Designing a nanobody against a bacterial L,D-transpeptidase domain

The target was a bacterial L,D-TPase catalytic domain-containing protein.

Target sequence: MTASTSVAIHHLRVIISRQVLEVLENREETSSLIASYPISSSKFGLGTEPGSYKTPLGKFFIAEKFGEGEPESMIFEARKATGMIAPLGGEQDYVLTRILWLSGLEPHNANTHDRFIYIHGTNQENLLGTPASHGCIRLRNTDIIELFDLVKESDRVEIV

Starting nanobody, numbered sequentially along the chain: QVQLQESGGGLVQPGGSLRLSCAASGFTISDYDLRWYRQAPGEEREFVAFIFSKLGITNYADSVKGRFTISRDNGKNTLYLQMNSLKPEDTAVYFCVAMGSFEPKSWGQGTQVTVSS

Predicted complex (target, then binder):
Amino acid sequence: MTASTSVAIHHLRVIISRQVLEVLENREETSSLIASYPISSSKFGLGTEPGSYKTPLGKFFIAEKFGEGEPESMIFEARKATGMIAPLGGEQDYVLTRILWLSGLEPHNANTHDRFIYIHGTNQENLLGTPASHGCIRLRNTDIIELFDLVKESDRVEIV
Amino acid sequence: QVQLQESGGGLVQPGGSLRLSCAASGFTISDYDLRWYRQAPGEEREFVAFIFSKLGITNYADSVKGRFTISRDNGKNTLYLQMNSLKPEDTAVYFCVAMGSFEPKSWGQGTQVTVSS
């Protein structure tokens, strides 16, 4: 009769006030929260102005994904794996492990892709749960691997 | 009663065209993010295209970009997928979905598209 409930679509909800990223799994007749990860958003606050280092709000989708198969803590530059593994900690704000590159769906955040706003892993895992980035959404490296394996390009992201 | 109903599928030769329709009843499609997905036998459901209802922002899977066009007619409360230059790998059941903020408002039942010579 019906086989439509076997397919899932994932949506991500970033809740800035709680510094968490929630994963919603949607099937034809059910929706459920399947994961919640601590994150860091920008220490410079919320906004969309170019060069502001602020985290944008609103509705987005995952435009591109990078880092499949790379080892945990692989350092990325310009979406390319460098071959170097970051030590945990330190003051550097590395882009690690996996990258989900966001595109905006609303006029006020339409520049998000061109601002290079990512969801990615971080060497500063001890800062998760507090705003500590330069605009991107940062996750624990094991969490971004799990998230990366769940989501697909075009999946919805909402930052509230 | 909230429903989405797809139509317009069928058998077509490679290089041909089809236009799929997805008629909505019980809700207004202009309030939602509207999407097409497809599923080939033994495969997971694959994203095809979306149109974001406020601005008409569209996005397409790489495999269909340049060949498929998503659109809507708010007056007819209907979502469309124009499929040109069809290939055998486009063979699948095509589904429309109207998405709310975090969960689907409604799923269509699907319409079969078969591309073979």

All structures and outcomes described here were predicted by computation, not measured in experiments.

1. Editing phenylalanine 50 to valine, serine 101 to tyrosine and lysine 105 to glutamate seemed to enhance predicted affinity greatly. In CDR3, Tyr101 lay against target Lys59 and Arg156, where serine had made only glancing contacts, and Glu105 reached target Ile9. In CDR2, Val50 gave up phenylalanine's contacts with target Phe61 and Leu105, but the pose shifted and binder Phe52 and Ile57 reached Phe61. All three edits entered the baseline, their contributions unresolved.

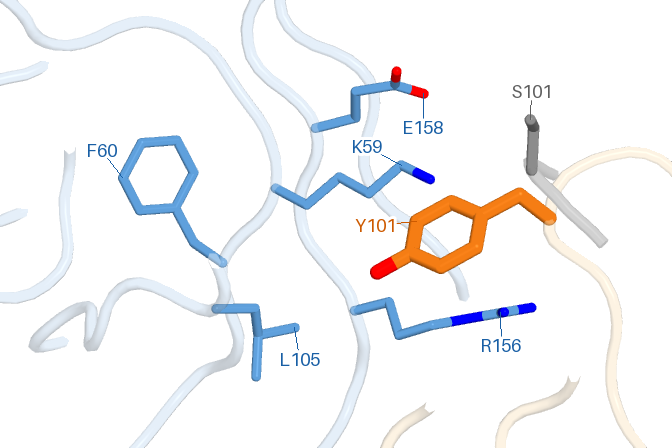
Serine 101 to tyrosine near target Lys59, Arg156 and Glu158, with the old side chain gray, the new one orange and target residues blue. Only one of the repeated predictions is pictured each time, with dashes for its possible hydrogen bonds; the discussion ignores those that don't recur across predictions.

2. The binder with valine 50 to phenylalanine and phenylalanine 52 to histidine was predicted to underperform the baseline by far. It could not be placed reliably on the target. Phe52 had covered hydrophobic target Phe61 and Leu105, which polar histidine may have suited less well.

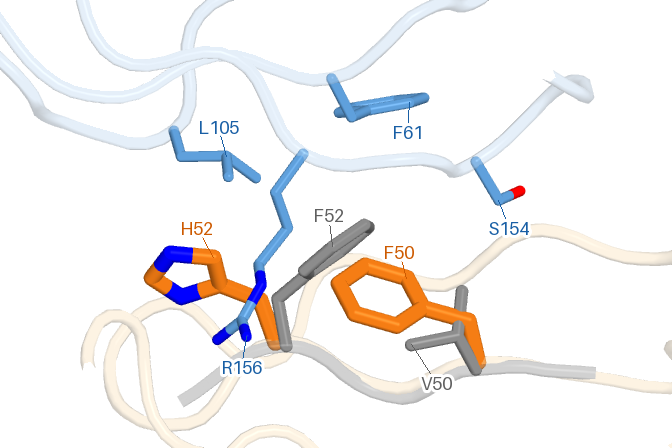
Valine 50 to phenylalanine and phenylalanine 52 to histidine, overlaid on the baseline pose near target Phe61 and Leu105.

3. The candidate with methionine 99 to asparagine, tyrosine 101 to asparagine and phenylalanine 102 to aspartate was a much weaker predicted binder than the baseline. Its position was uncertain. Met99 had touched target Ile9 and Arg156, and Tyr101 target Lys59 and Arg156, so shrinking these CDR3 side chains together plausibly removed too much contact surface.

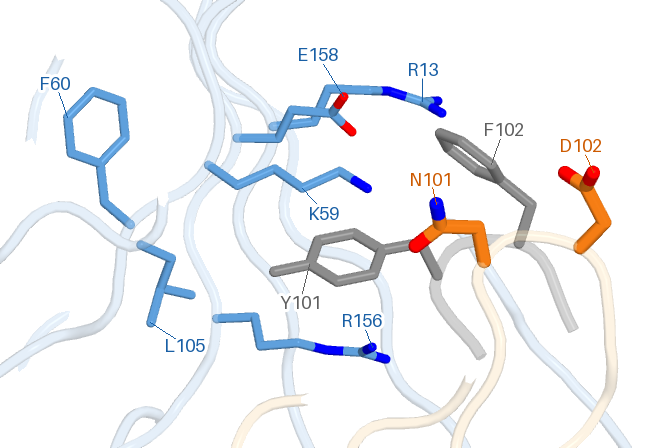
Tyrosine 101 to asparagine and phenylalanine 102 to aspartate, overlaid on the baseline pose near target Arg13, Lys59 and Arg156.

4. Valine 50 to phenylalanine, phenylalanine 52 to histidine and tyrosine 101 to glycine gave a large predicted affinity loss. Again no dependable pose emerged. Glycine removed the ring beside target Lys59 and Arg156, but the CDR2 pair had already fared badly without it.

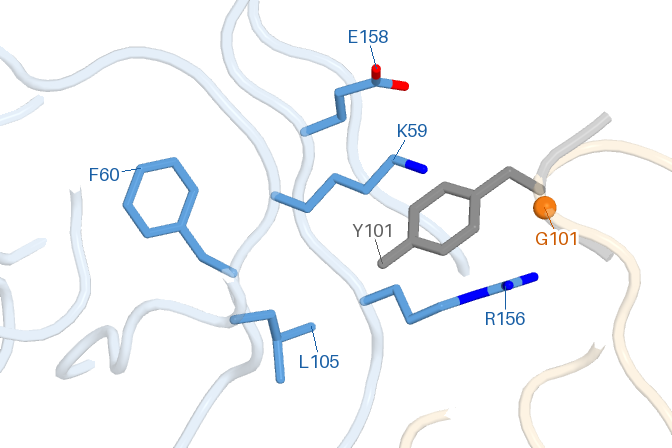
Tyrosine 101 to glycine, overlaid on the baseline pose near target Lys59 and Arg156.

5. Arginine 35 to lysine with glutamate 105 to tryptophan made the nanobody bind far worse in the model. Its placement was unresolved. Arg35, in CDR1, had hydrogen-bonded to the backbone of target Ser154. Lysine kept the charge but perhaps not the geometry, and tryptophan may have been too bulky beside target Ile9.

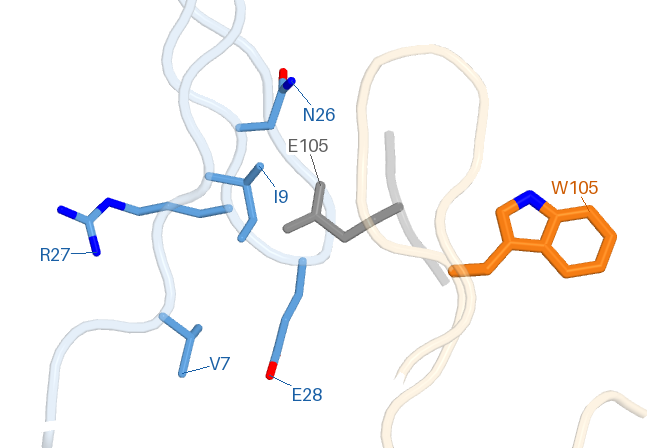
Glutamate 105 to tryptophan near target Ile9, Asn26 and Arg27.

6. The sequence containing arginine 35 to proline, phenylalanine 52 to isoleucine and glycine 100 to aspartate was predicted to bind far more loosely. No binding mode was well supported. Proline could not donate the hydrogen bond to target Ser154, and isoleucine offered no ring to target Phe61. Gly100 had formed a backbone hydrogen bond with target Arg156.

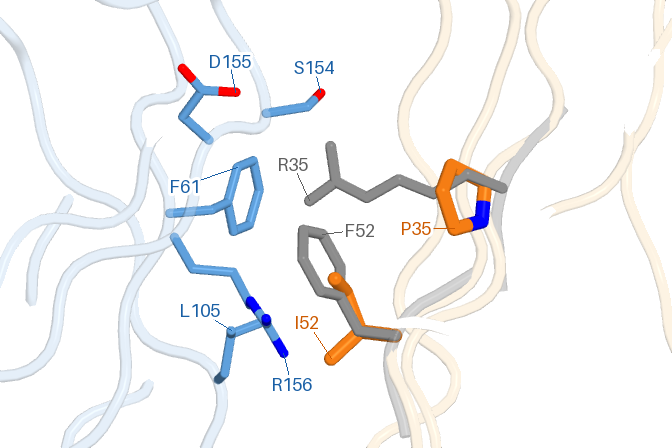
Arginine 35 to proline and phenylalanine 52 to isoleucine, overlaid on the baseline pose near target Phe61, Leu105 and Ser154.

7. Phenylalanine 52 to tryptophan with glutamate 105 to aspartate seemed to diminish predicted affinity sharply. Trp52 still met target Phe61 and Leu105 and added Ser154, but binder Asn59 lost Phe61, perhaps displaced by the larger ring. The shorter Asp105 only grazed target Ile9 and nearby residues.

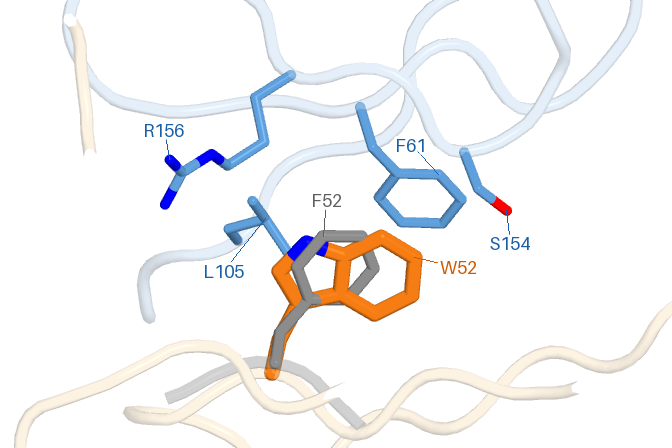
Phenylalanine 52 to tryptophan near target Phe61, Leu105 and Ser154.

8. The binder with glycine 100 to aspartate and tyrosine 101 to aspartate was predicted to outbind the baseline. Asp101 traded tyrosine's packing for a salt bridge with target Arg156, despite lying near the like-charged target Glu158. Position 100 lost its backbone bond to Arg156 and had no steady partner, suggesting that the salt bridge mattered more. Both edits joined the baseline.

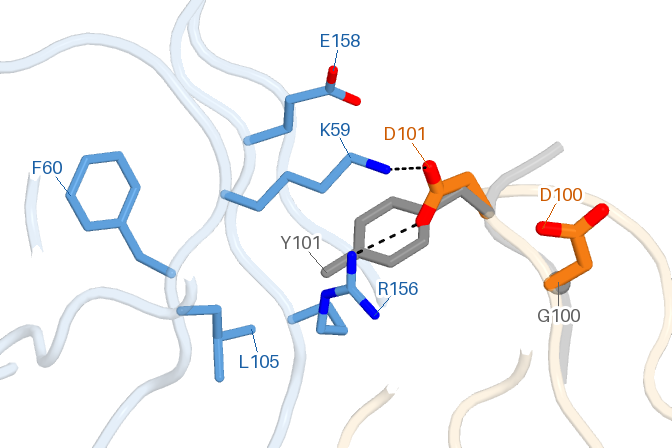
Glycine 100 and tyrosine 101, each to aspartate, near target Lys59, Arg156 and Glu158.

9. The candidate with phenylalanine 52 to tryptophan and aspartate 101 to proline was a far weaker predicted binder. It had no trustworthy pose. Proline removed the charge paired with target Arg156, while tryptophan may have crowded the space that Phe52 had filled among target Phe61, Leu105, Ser154 and Arg156.

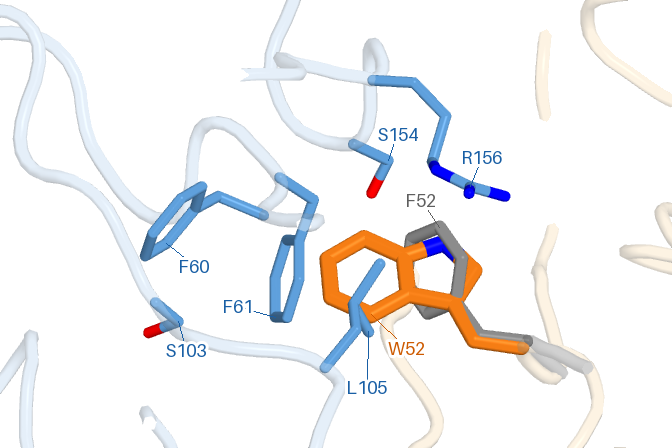
Phenylalanine 52 to tryptophan, overlaid on the baseline pose near target Phe61, Leu105 and Arg156.

10. Asparagine 59 to serine with glutamate 105 to lysine left predicted affinity near parity. In CDR2, Ser59 preserved both the contact with target Phe61 and the hydrogen bond to target Ser154. Lys105 had no steady partner, but Glu105 had only brushed the target in this baseline, so apparently little was lost. Neither edit was kept.

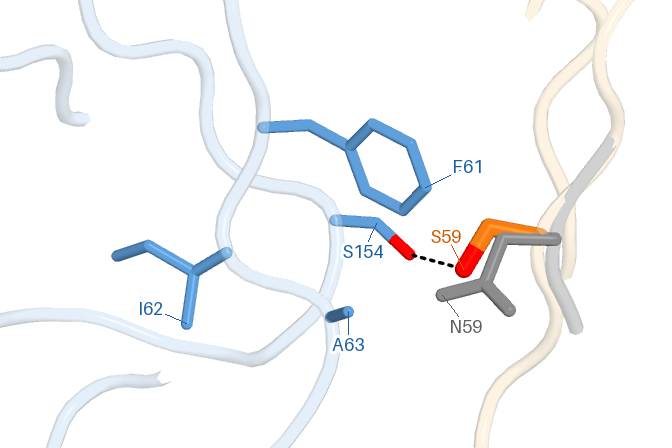
Asparagine 59 to serine near target Phe61 and Ser154.

11. Valine 50 to serine with phenylalanine 102 to glutamine made the nanobody bind much worse in the model. Its orientation was uncertain. Val50 had scarcely met the target, whereas Phe102 had rested against target Arg13 and Leu24, making loss of that ring the likelier cause.

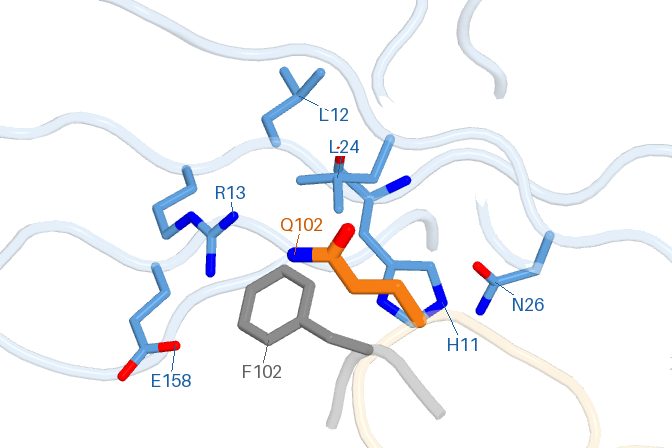
Phenylalanine 102 to glutamine, overlaid on the baseline pose near target Arg13 and Leu24.

12. The sequence containing phenylalanine 52 to tyrosine, isoleucine 57 to leucine and asparagine 59 to serine was predicted to bind much more loosely. Tyr52 gained a hydrogen bond to the backbone of target Ser154, but Leu57 lost target Leu105, and Ser59 lost both target Phe61 and its hydrogen bond to Ser154. Since Ser59 had been tolerated earlier, the other CDR2 edits were more suspect. Contacts elsewhere were both gained and lost, leaving the size of the drop unexplained.

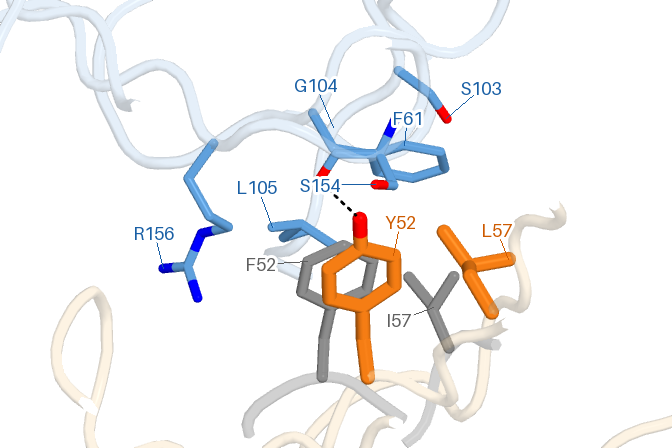
Phenylalanine 52 to tyrosine and isoleucine 57 to leucine near target Phe61, Leu105 and Ser154.

13. Asparagine 59 to histidine with aspartate 100 to glycine seemed to enhance predicted affinity. His59 kept target Phe61, extended to Ala63 and hydrogen-bonded to Glu153 instead of Ser154, consistent with a ring that could both pack and donate a hydrogen bond. Position 100 remained without a steady partner, though glycine may have relaxed the loop: binder Asp101 now paired with target Lys59, clear of Glu158, and binder Glu105 settled against target Ile9. Both edits entered the baseline.

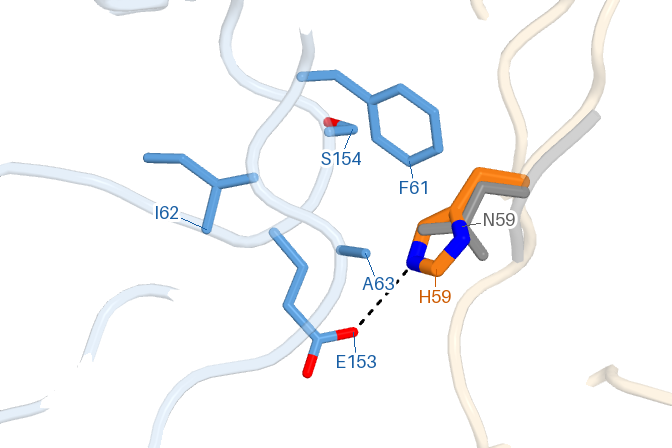
Asparagine 59 to histidine near target Phe61, Ala63 and Glu153.

14. The binder with methionine 99 to leucine and aspartate 101 to tyrosine was predicted to fall far short of the baseline. Leu99 only skimmed target Ile9 and Asn26, which methionine had contacted firmly. Tyr101 lay against target Lys59, Arg156 and Glu158 but could not form the salt bridge, and binder Ser53 lost its hydrogen bond to Arg156. Charge pairing again appeared preferable to an aromatic ring here.

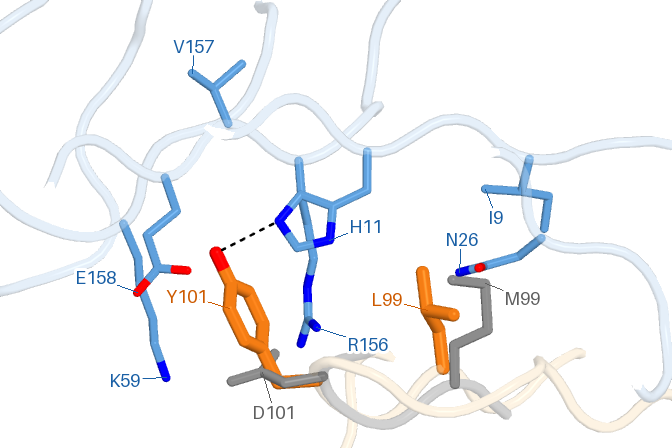
Methionine 99 to leucine and aspartate 101 to tyrosine near target Ile9, Asn26, Lys59 and Arg156.

15. The candidate with serine 53 to arginine, phenylalanine 102 to tryptophan and proline 104 to arginine was a much weaker predicted binder. It could not be positioned with confidence. Arg53 put positive charge where serine had hydrogen-bonded to target Arg156, inviting repulsion. The other edits added bulk where Phe102 had met target Arg13 and Leu24, and Pro104 target Glu29 and Thr30.

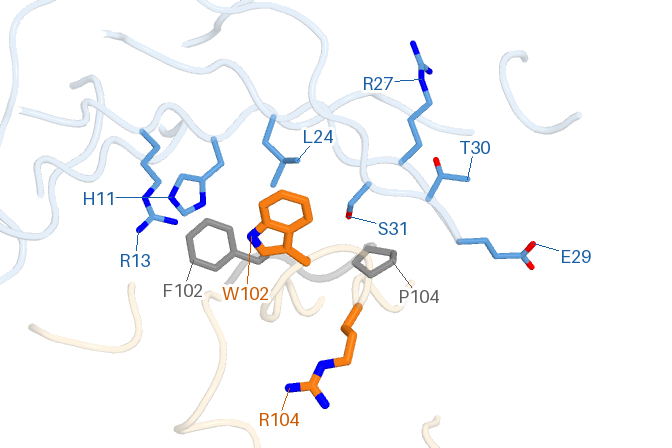
Phenylalanine 102 to tryptophan and proline 104 to arginine, overlaid on the baseline pose near target Arg13, Leu24, Glu29 and Thr30.

Candidate 13 was the best overall, with predicted binding far better than at the start. It differed from the starting nanobody by Val50, His59, Asp101 and Glu105.

Final sequence: QVQLQESGGGLVQPGGSLRLSCAASGFTISDYDLRWYRQAPGEEREFVAVIFSKLGITHYADSVKGRFTISRDNGKNTLYLQMNSLKPEDTAVYFCVAMGDFEPESWGQGTQVTVSS

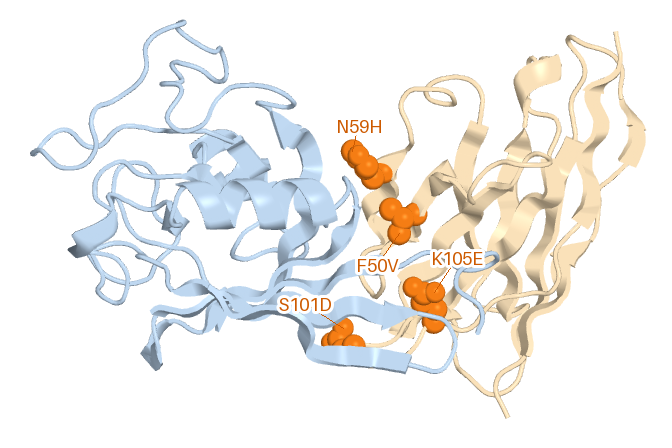
The final complex, with the target pale blue, the binder pale orange and side chains that differ from the start as orange spheres.

The predictions favored a hydrophobic CDR2 face, with binder Phe52 and Ile57 over the target's Phe61 and Leu105 patch, a small valine at 50, and His59 reaching target Glu153. Around target Lys59 and Arg156, they favored acidic or hydrogen-bonding partners: binder Asp33, Ser53 and Asp101. Binder Arg35 held the backbone of target Ser154, Met99 lay against target Ile9, and Phe102 covered target Arg13 and Leu24. Binder Glu105 hydrogen-bonded to the backbone of target Ile9 and Arg27, although lysine had been tolerated there in an earlier baseline.

The predictions argued against replacing binder Arg35, Met99, Phe52 or Phe102, even with similar side chains, against removing the acid at 101, and against adding positive charge beside target Arg156. Because every candidate combined edits, each preference remained an inference.